# Side-chain variants of a nanobody against a DUF1844 protein

## The starting interface

The starting design is a nanobody (VHH) that sits on a largely helical, nonpolar surface of a DUF1844 domain-containing protein from Actinomycetota. All structures and binding outcomes here are computed, not measured.

Target: MSGLWTPGGGEPTPPQGNPVPAPEANAGSESEMGPEAAAEMARIRSEIASISVADHIANHAIGLWQLAVIHLTPDTASPTPNLSTINLDEARLAIDAMACLVDGLGSDLGENAETLQEALAQLRLAYVEVSEKINSGN

Starting design: EVQLVESGGGVVQPGRSLRLSCAASGFSLLFYVMHWVRQAPGKGLEWIGNINVFIVTNYNPSLKSLVTISRDDSTNTLYLQMNSLRAEDTAIYYCARSYVFKEEIDYWGKGTLVTVSS

Folding the sequences together gives this model.
């Protein structure tokens, strides 16, 4: 899950052997981590660290974009479009949050910056169009 | 620059299956609706189906049992799986892109020819 970083030593060497030995007859050794749990946490932390923070942030921005889309479009999985998920207040919040990340960080988002800026711009235009439809009774 | 390049076409026997690929560059599939469309010799364009940004697929009802659309975000590639191919499936197959909020296709691939022949 989220990696726990522990400064200082104590990182296990990464031996792997993880066969299922005979159990040590305990069920809840939660406060002291065994060598296998410490090695697994170190491996998970290393995997998370191998992805740039900018890429993690881009994934969050994509999620916000998708939330806004849900609140701006009908559900068309059925033959009759379902408008129940359209919600301009929720869409606006998701758009504003995405904009904080994308406009606030700019080129610090690296190679994703231009693509996310274009996605945000499309979303803003869609918000206006949906808002105008709703206000005109469409 | 936006490009869509189809591949995987060729000559195939009736009853067989074929998987087409569409490599996208210059944009991310994550933000667009992607379509497959075909054109048999001497005929108009026939929409096969699409896949939206939530990975929900929609299909032409006449083809629904014969095709599957999928995508791989890590390679930015769209796929069309076709099963139980028939001679009438001979066509040029195109992938195409549209915005989520508009139905209009704004970019077309170059197409790949599939010939179903005994």
């Amino acid at each position: 899950m989220s990696g726990l970083w522990t400064p200082g030593g104590g990182e296990p060497t990464p031996p792997q052997g993880n066969p299922v030995p005979a159990p040590e007859a305990n069920a809840g050794s939660e406060s002291e981590m065994g060598p296998e749990a410490a090695a697994e946490m170190a491996r998970i932390r290393s995997e998370i660290a191998s992805i740039s923070v900018a890429d993690h942030i881009a994934n969050h921005a994509i999620g916000l974009w998708q939330l806004a889309v849900i609140h701006l479009t009908p559900d068309t999985a059925s033959p009759t479009p379902n408008l129940s998920t359209i919600n301009l207040d929720e869409a606006r919040l998701a758009i504003d949050a995405m904009a904080c990340l994308v406009d606030g960080l700019g080129s610090d988002l690296g190679e994703n910056a231009e693509t996310l800026q274009e996605a945000l711009a499309q979303l803003r235009l869609a918000y206006v169009e949906v808002s105008e439809k709703i206000n005109s009774g469409n | 620059e936006v490009q869509l390049v189809e591949s995987g076409g060729g000559v195939v026997q009736p009853g067989r299956s074929l998987r087409l690929s569409c490599a996208a560059s210059g944009f991310s599939l994550l933000f667009y609706v992607m379509h497959w469309v075909r054109q048999a010799p001497g005929k108009g364009l026939e929409w096969i189906g699409n896949i939206n940004v939530f990975i929900v697929t929609n299909y032409n009802p006449s083809l629904k049992s014969l095709v599957t659309i999928s995508r791989d975000d890590s390679t930015n590639t769209l796929y069309l799986q076709m099963n139980s191919l028939r001679a009438e499936d001979t066509a040029i197959y195109y992938c195409a892109r549209s915005y989520v909020f508009k139905e209009e296709i704004d970019y077309w691939g170059k197409g790949t020819l599939v010939t179903v022949s005994s």

Numbering runs sequentially along each chain, without an antibody scheme. In the binder's CDR1, F31 lies against target I62, W65, T115, L116 and A119. In CDR2, V53 meets target W65, and F54 covers Q66, V69 and I70. In CDR3, Y99 rests on target Q122, V100 on W65, and F101 on V69, L72, T73, L123 and A126.

Each trial makes substitutions in the binder and is compared with the baseline, the best design up to that point.

## The aromatic contacts and position 29

Y99H/F101K is computed to be unfavorable. The variant cannot be placed reliably on the target, so its contacts are unknown. Lysine plausibly suits the nonpolar patch around target L72 and A126 less well than phenylalanine does, but its effect cannot be separated from that of the histidine.

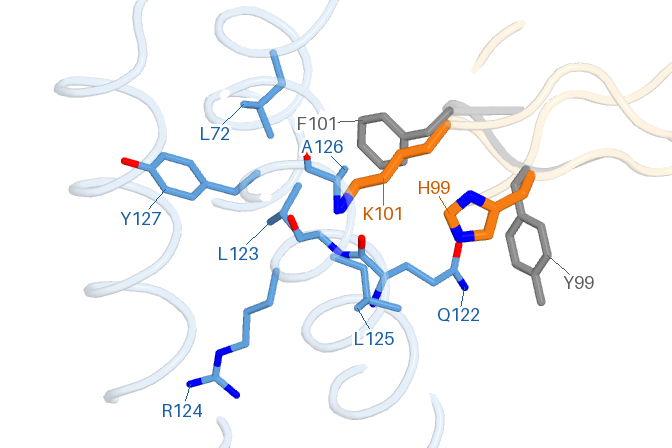
Y99H/F101K is overlaid on the baseline pose near target L72, Q122, L123 and A126, with old side chains gray, new ones orange and target residues blue. These views use one predicted model apiece and draw its polar contacts as dashes; the discussion ignores those that don't recur across predictions.

The CDR2 substitution F54L is also computed to be unfavorable. Leucine stays hydrophobic, yet no dependable binding mode emerges. The helical surface formed by target Q66, V69 and I70 may need the broad, flat face of a ring.

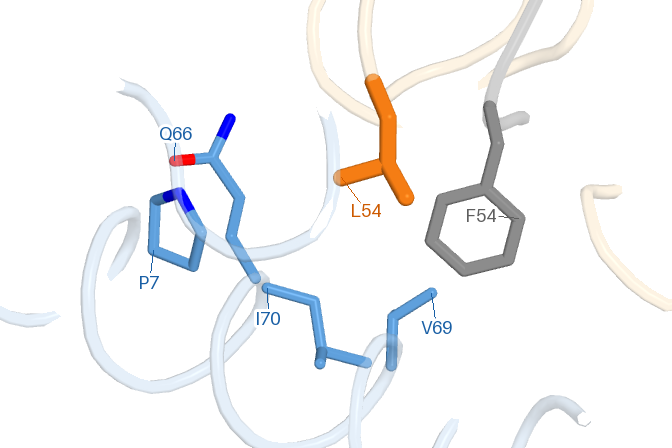
F54L is shown with target P7, Q66, V69 and I70.

For F101D, the computed outcome is unfavorable. The ring that spans target V69, L72, T73, L123 and A126 gives way to a short carboxylate, and the binder's position becomes uncertain. Burying a charge on this patch is probably costly, which would fit the lysine variant too.

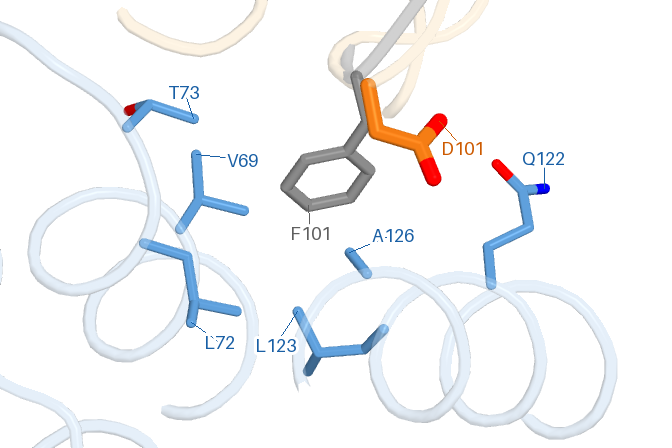
F101D is laid onto the baseline pose among target V69, L72, T73, L123 and A126.

In CDR1, L29K is computed to be unfavorable. L29 has no persistent contact with the target, and the lysine variant has no reliable placement, so contacts do not explain the result. The leucine may support the shape of the loop that presents F31.

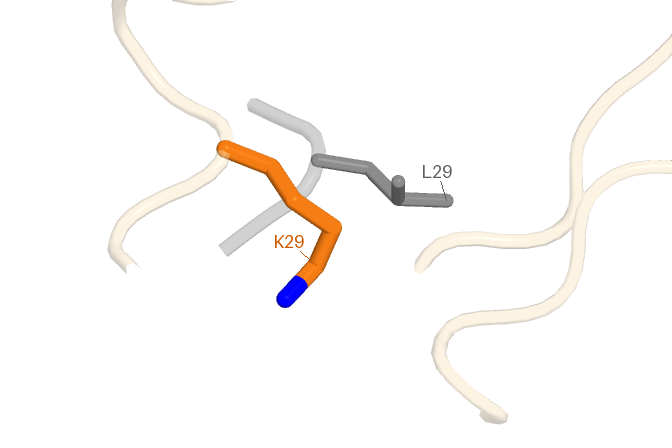
L29K is overlaid on the baseline pose, with no target residue near enough to draw.

The F54S trial returns an unfavorable prediction, and the modelled complex is too uncertain to interpret. Small, polar serine presumably cannot replace the ring's hydrophobic contact with target V69 and I70. The starting design remains the baseline.

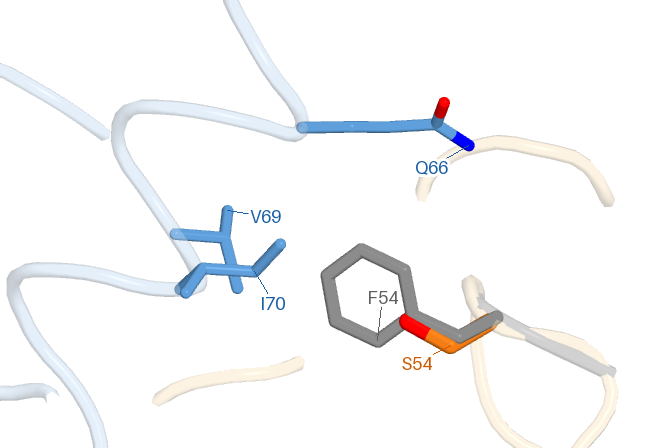
F54S is superimposed on the baseline pose beside target Q66, V69 and I70.

## The edge at target Q122 and binder position 52

Y32S is computed to be favorable and is carried forward. The tyrosine only grazes target Q122, and serine makes no lasting contact. Elsewhere, binder F101 loses its contact with target L123. No new interaction accounts for the gain, but binder Y32 and Y99 both lie near Q122, and removing one ring may ease crowding there.

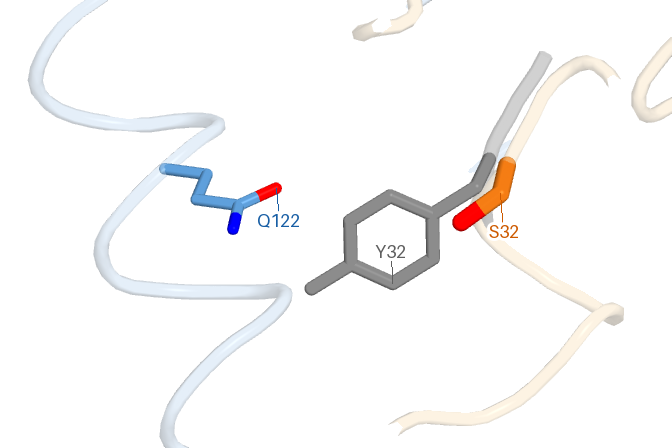
Y32S is shown beside target Q122.

Against this baseline, S32Y/Y99S is computed to be favorable, and both substitutions are kept. The restored Y32 brushes target Q122, while S99 touches it only lightly where Y99 rested against it. Because the result differs from the start by Y99S alone, that substitution is beneficial in the starting context. The pattern suggests that this edge accommodates one tyrosine better than two, preferably at position 32.

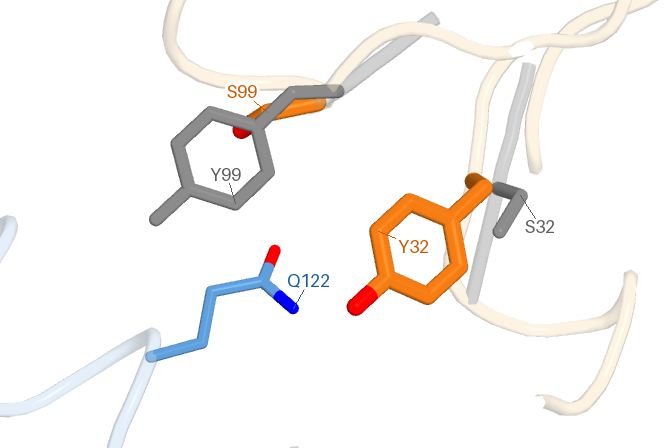
S32Y/Y99S is shown with target Q122.

N52D, in CDR2, gives a favorable computed outcome and joins the baseline. Neither asparagine nor aspartate engages the target consistently, leaving the gain unexplained by contacts. The two are similar in size, so the added negative charge may act through loop conformation or longer-range electrostatics.

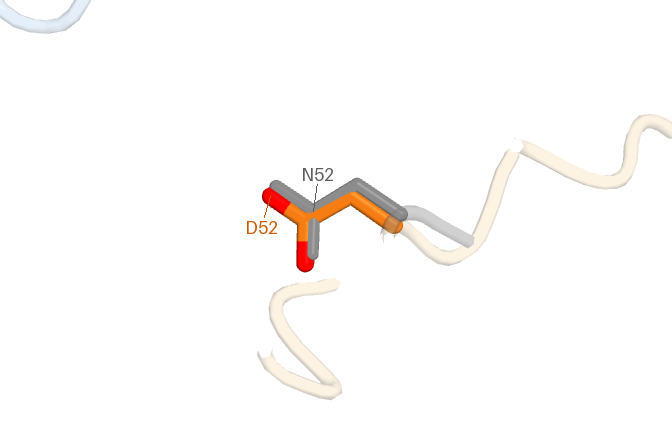
N52D is shown with no target residue within drawing range.

Y32D is computed to be unfavorable. The light contact with target Q122 disappears and the binder shifts on the target. Serine at this position helps when Y99 is present, so loss of the ring is not always harmful. Either the charge is poorly tolerated, or Y32 matters more once position 99 is small.

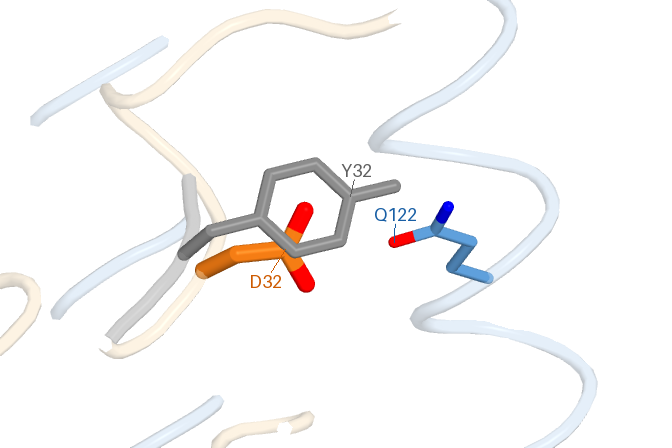
Y32D is shown next to target Q122.

## CDR1 and CDR2 along the target helix from I62 to I70

The computed effect of F31V is unfavorable. In the baseline, F31 bridges target I62 and W65 on one helical stretch and T115 and A119 on another. Valine retains only W65, suggesting that a short hydrophobic side chain lacks the reach this site requires.

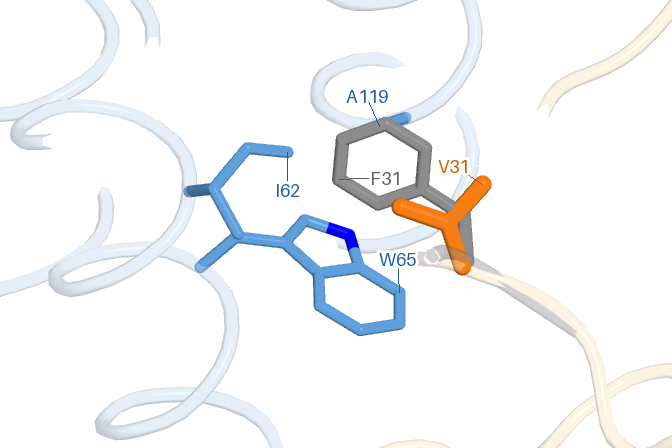
F31V is shown near target I62, W65 and A119, with the previous binder laid onto the new pose.

L30R is computed to be about neutral, and the baseline keeps leucine. Both side chains lie against target I62. The aliphatic part of arginine can probably stand in for leucine while its charged tip stays in solvent.

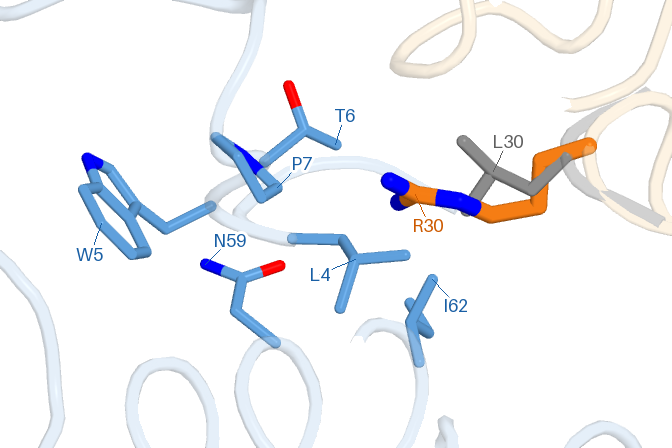
L30R is shown with target L4, W5, T6, P7, N59 and I62.

Together, F31M/F54N are computed to be strongly unfavorable. The binder gives up the rings facing target W65 and I70, and no trustworthy arrangement of the complex is found. Flexible methionine and polar asparagine likely provide poorer packing, although the trial does not show how much each contributes.

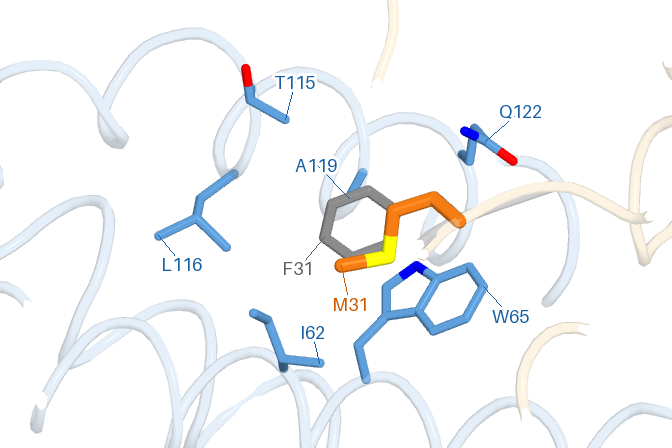
F31M is overlaid on the baseline pose among target I62, W65, T115, L116, A119 and Q122.

F54Y is computed to be unfavorable. Tyrosine preserves the contacts with target Q66, V69 and I70 and adds a hydrogen bond to the Q66 backbone, so the contacts alone do not explain the decline. One possibility is that stripping water from the hydroxyl costs more than the new bond returns.

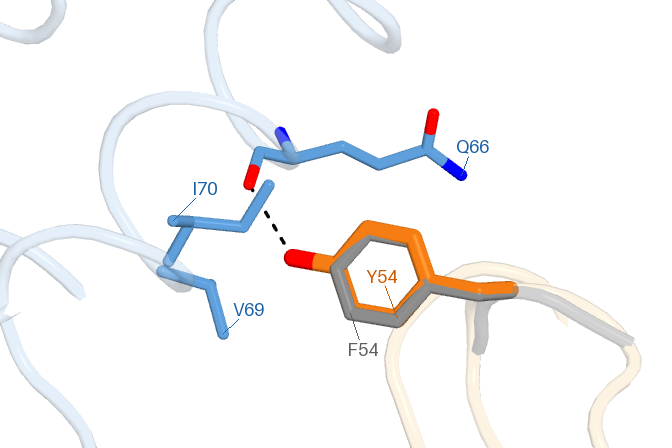
F54Y is shown against target Q66, V69 and I70.

With L30F, the prediction is again unfavorable. Phenylalanine keeps leucine's contact with target I62 and also reaches Q66, to no net benefit. Since long, flexible arginine is tolerated here, the difficulty may be the ring's rigid shape rather than its size.

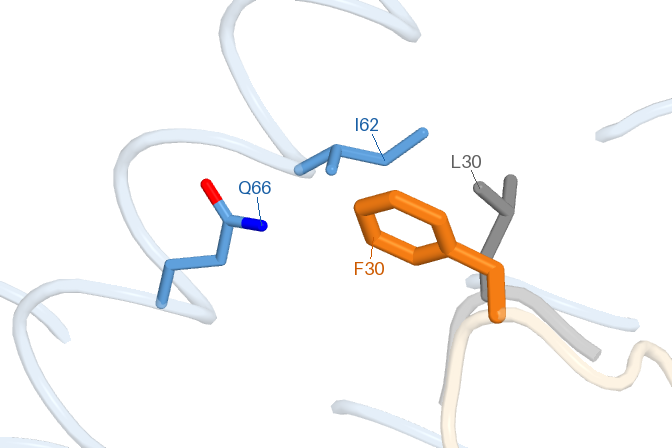
L30F is shown beside target I62 and Q66.

F31N/F54I is computed to be strongly unfavorable, and the variant's placement is unresolved. Asparagine would bring a polar amide to the mostly nonpolar site around target I62 and W65, while isoleucine offers no flat face to V69 and I70. Neither is tested alone, but the result agrees with the other replacements of these rings.

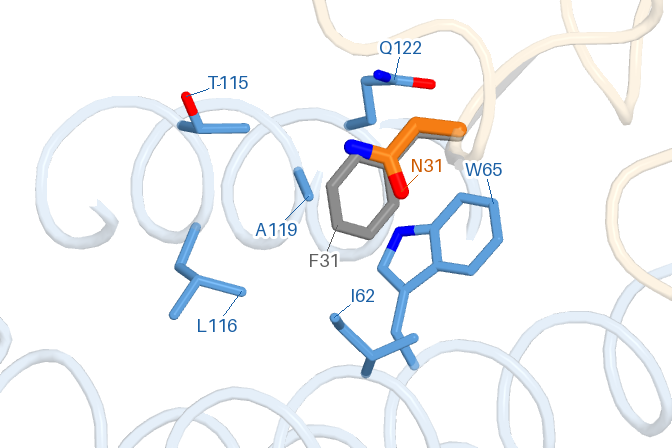
F31N is laid onto the baseline pose near target I62, W65, T115, L116, A119 and Q122.

## The interface as a whole

The best design overall is the starting sequence with N52D/Y99S. It is computed to be far more favorable than the start, and its interface is predicted with moderate confidence.

Final design: EVQLVESGGGVVQPGRSLRLSCAASGFSLLFYVMHWVRQAPGKGLEWIGNIDVFIVTNYNPSLKSLVTISRDDSTNTLYLQMNSLRAEDTAIYYCARSSVFKEEIDYWGKGTLVTVSS

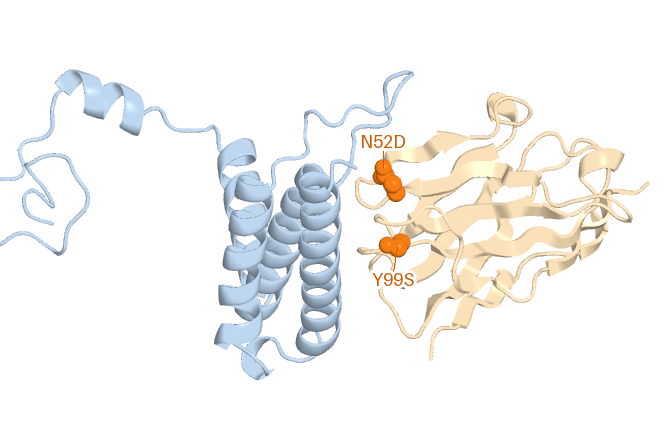
The final complex is shown with the target pale blue, the binder pale orange and the N52D/Y99S side chains as orange spheres.

The predictions favor an interface carried by three binder phenylalanines. F31 bridges target I62, W65, T115 and A119; F54 covers Q66, V69 and I70; and F101 lies on V69, L72, T73, Q122 and A126. Smaller nonpolar residues fill in around them: binder L30 on target I62, V100 on W65 and V69, and V53 on W65, with a backbone hydrogen bond to Q66. Neither valine is varied in these trials.

Around this core, the predictions favor a small serine at binder position 99 paired with tyrosine at 32, aspartate at 52, leucine over lysine at 29, and leucine or arginine over phenylalanine at 30. They argue against aspartate at 32, charge at 101, smaller or more polar side chains at 31 and 54, and above all replacing both of those rings at once. Extra contacts are not in themselves a guide to better predicted binding: the best variant keeps the aromatic core intact and differs only at positions that touch the target little, if at all.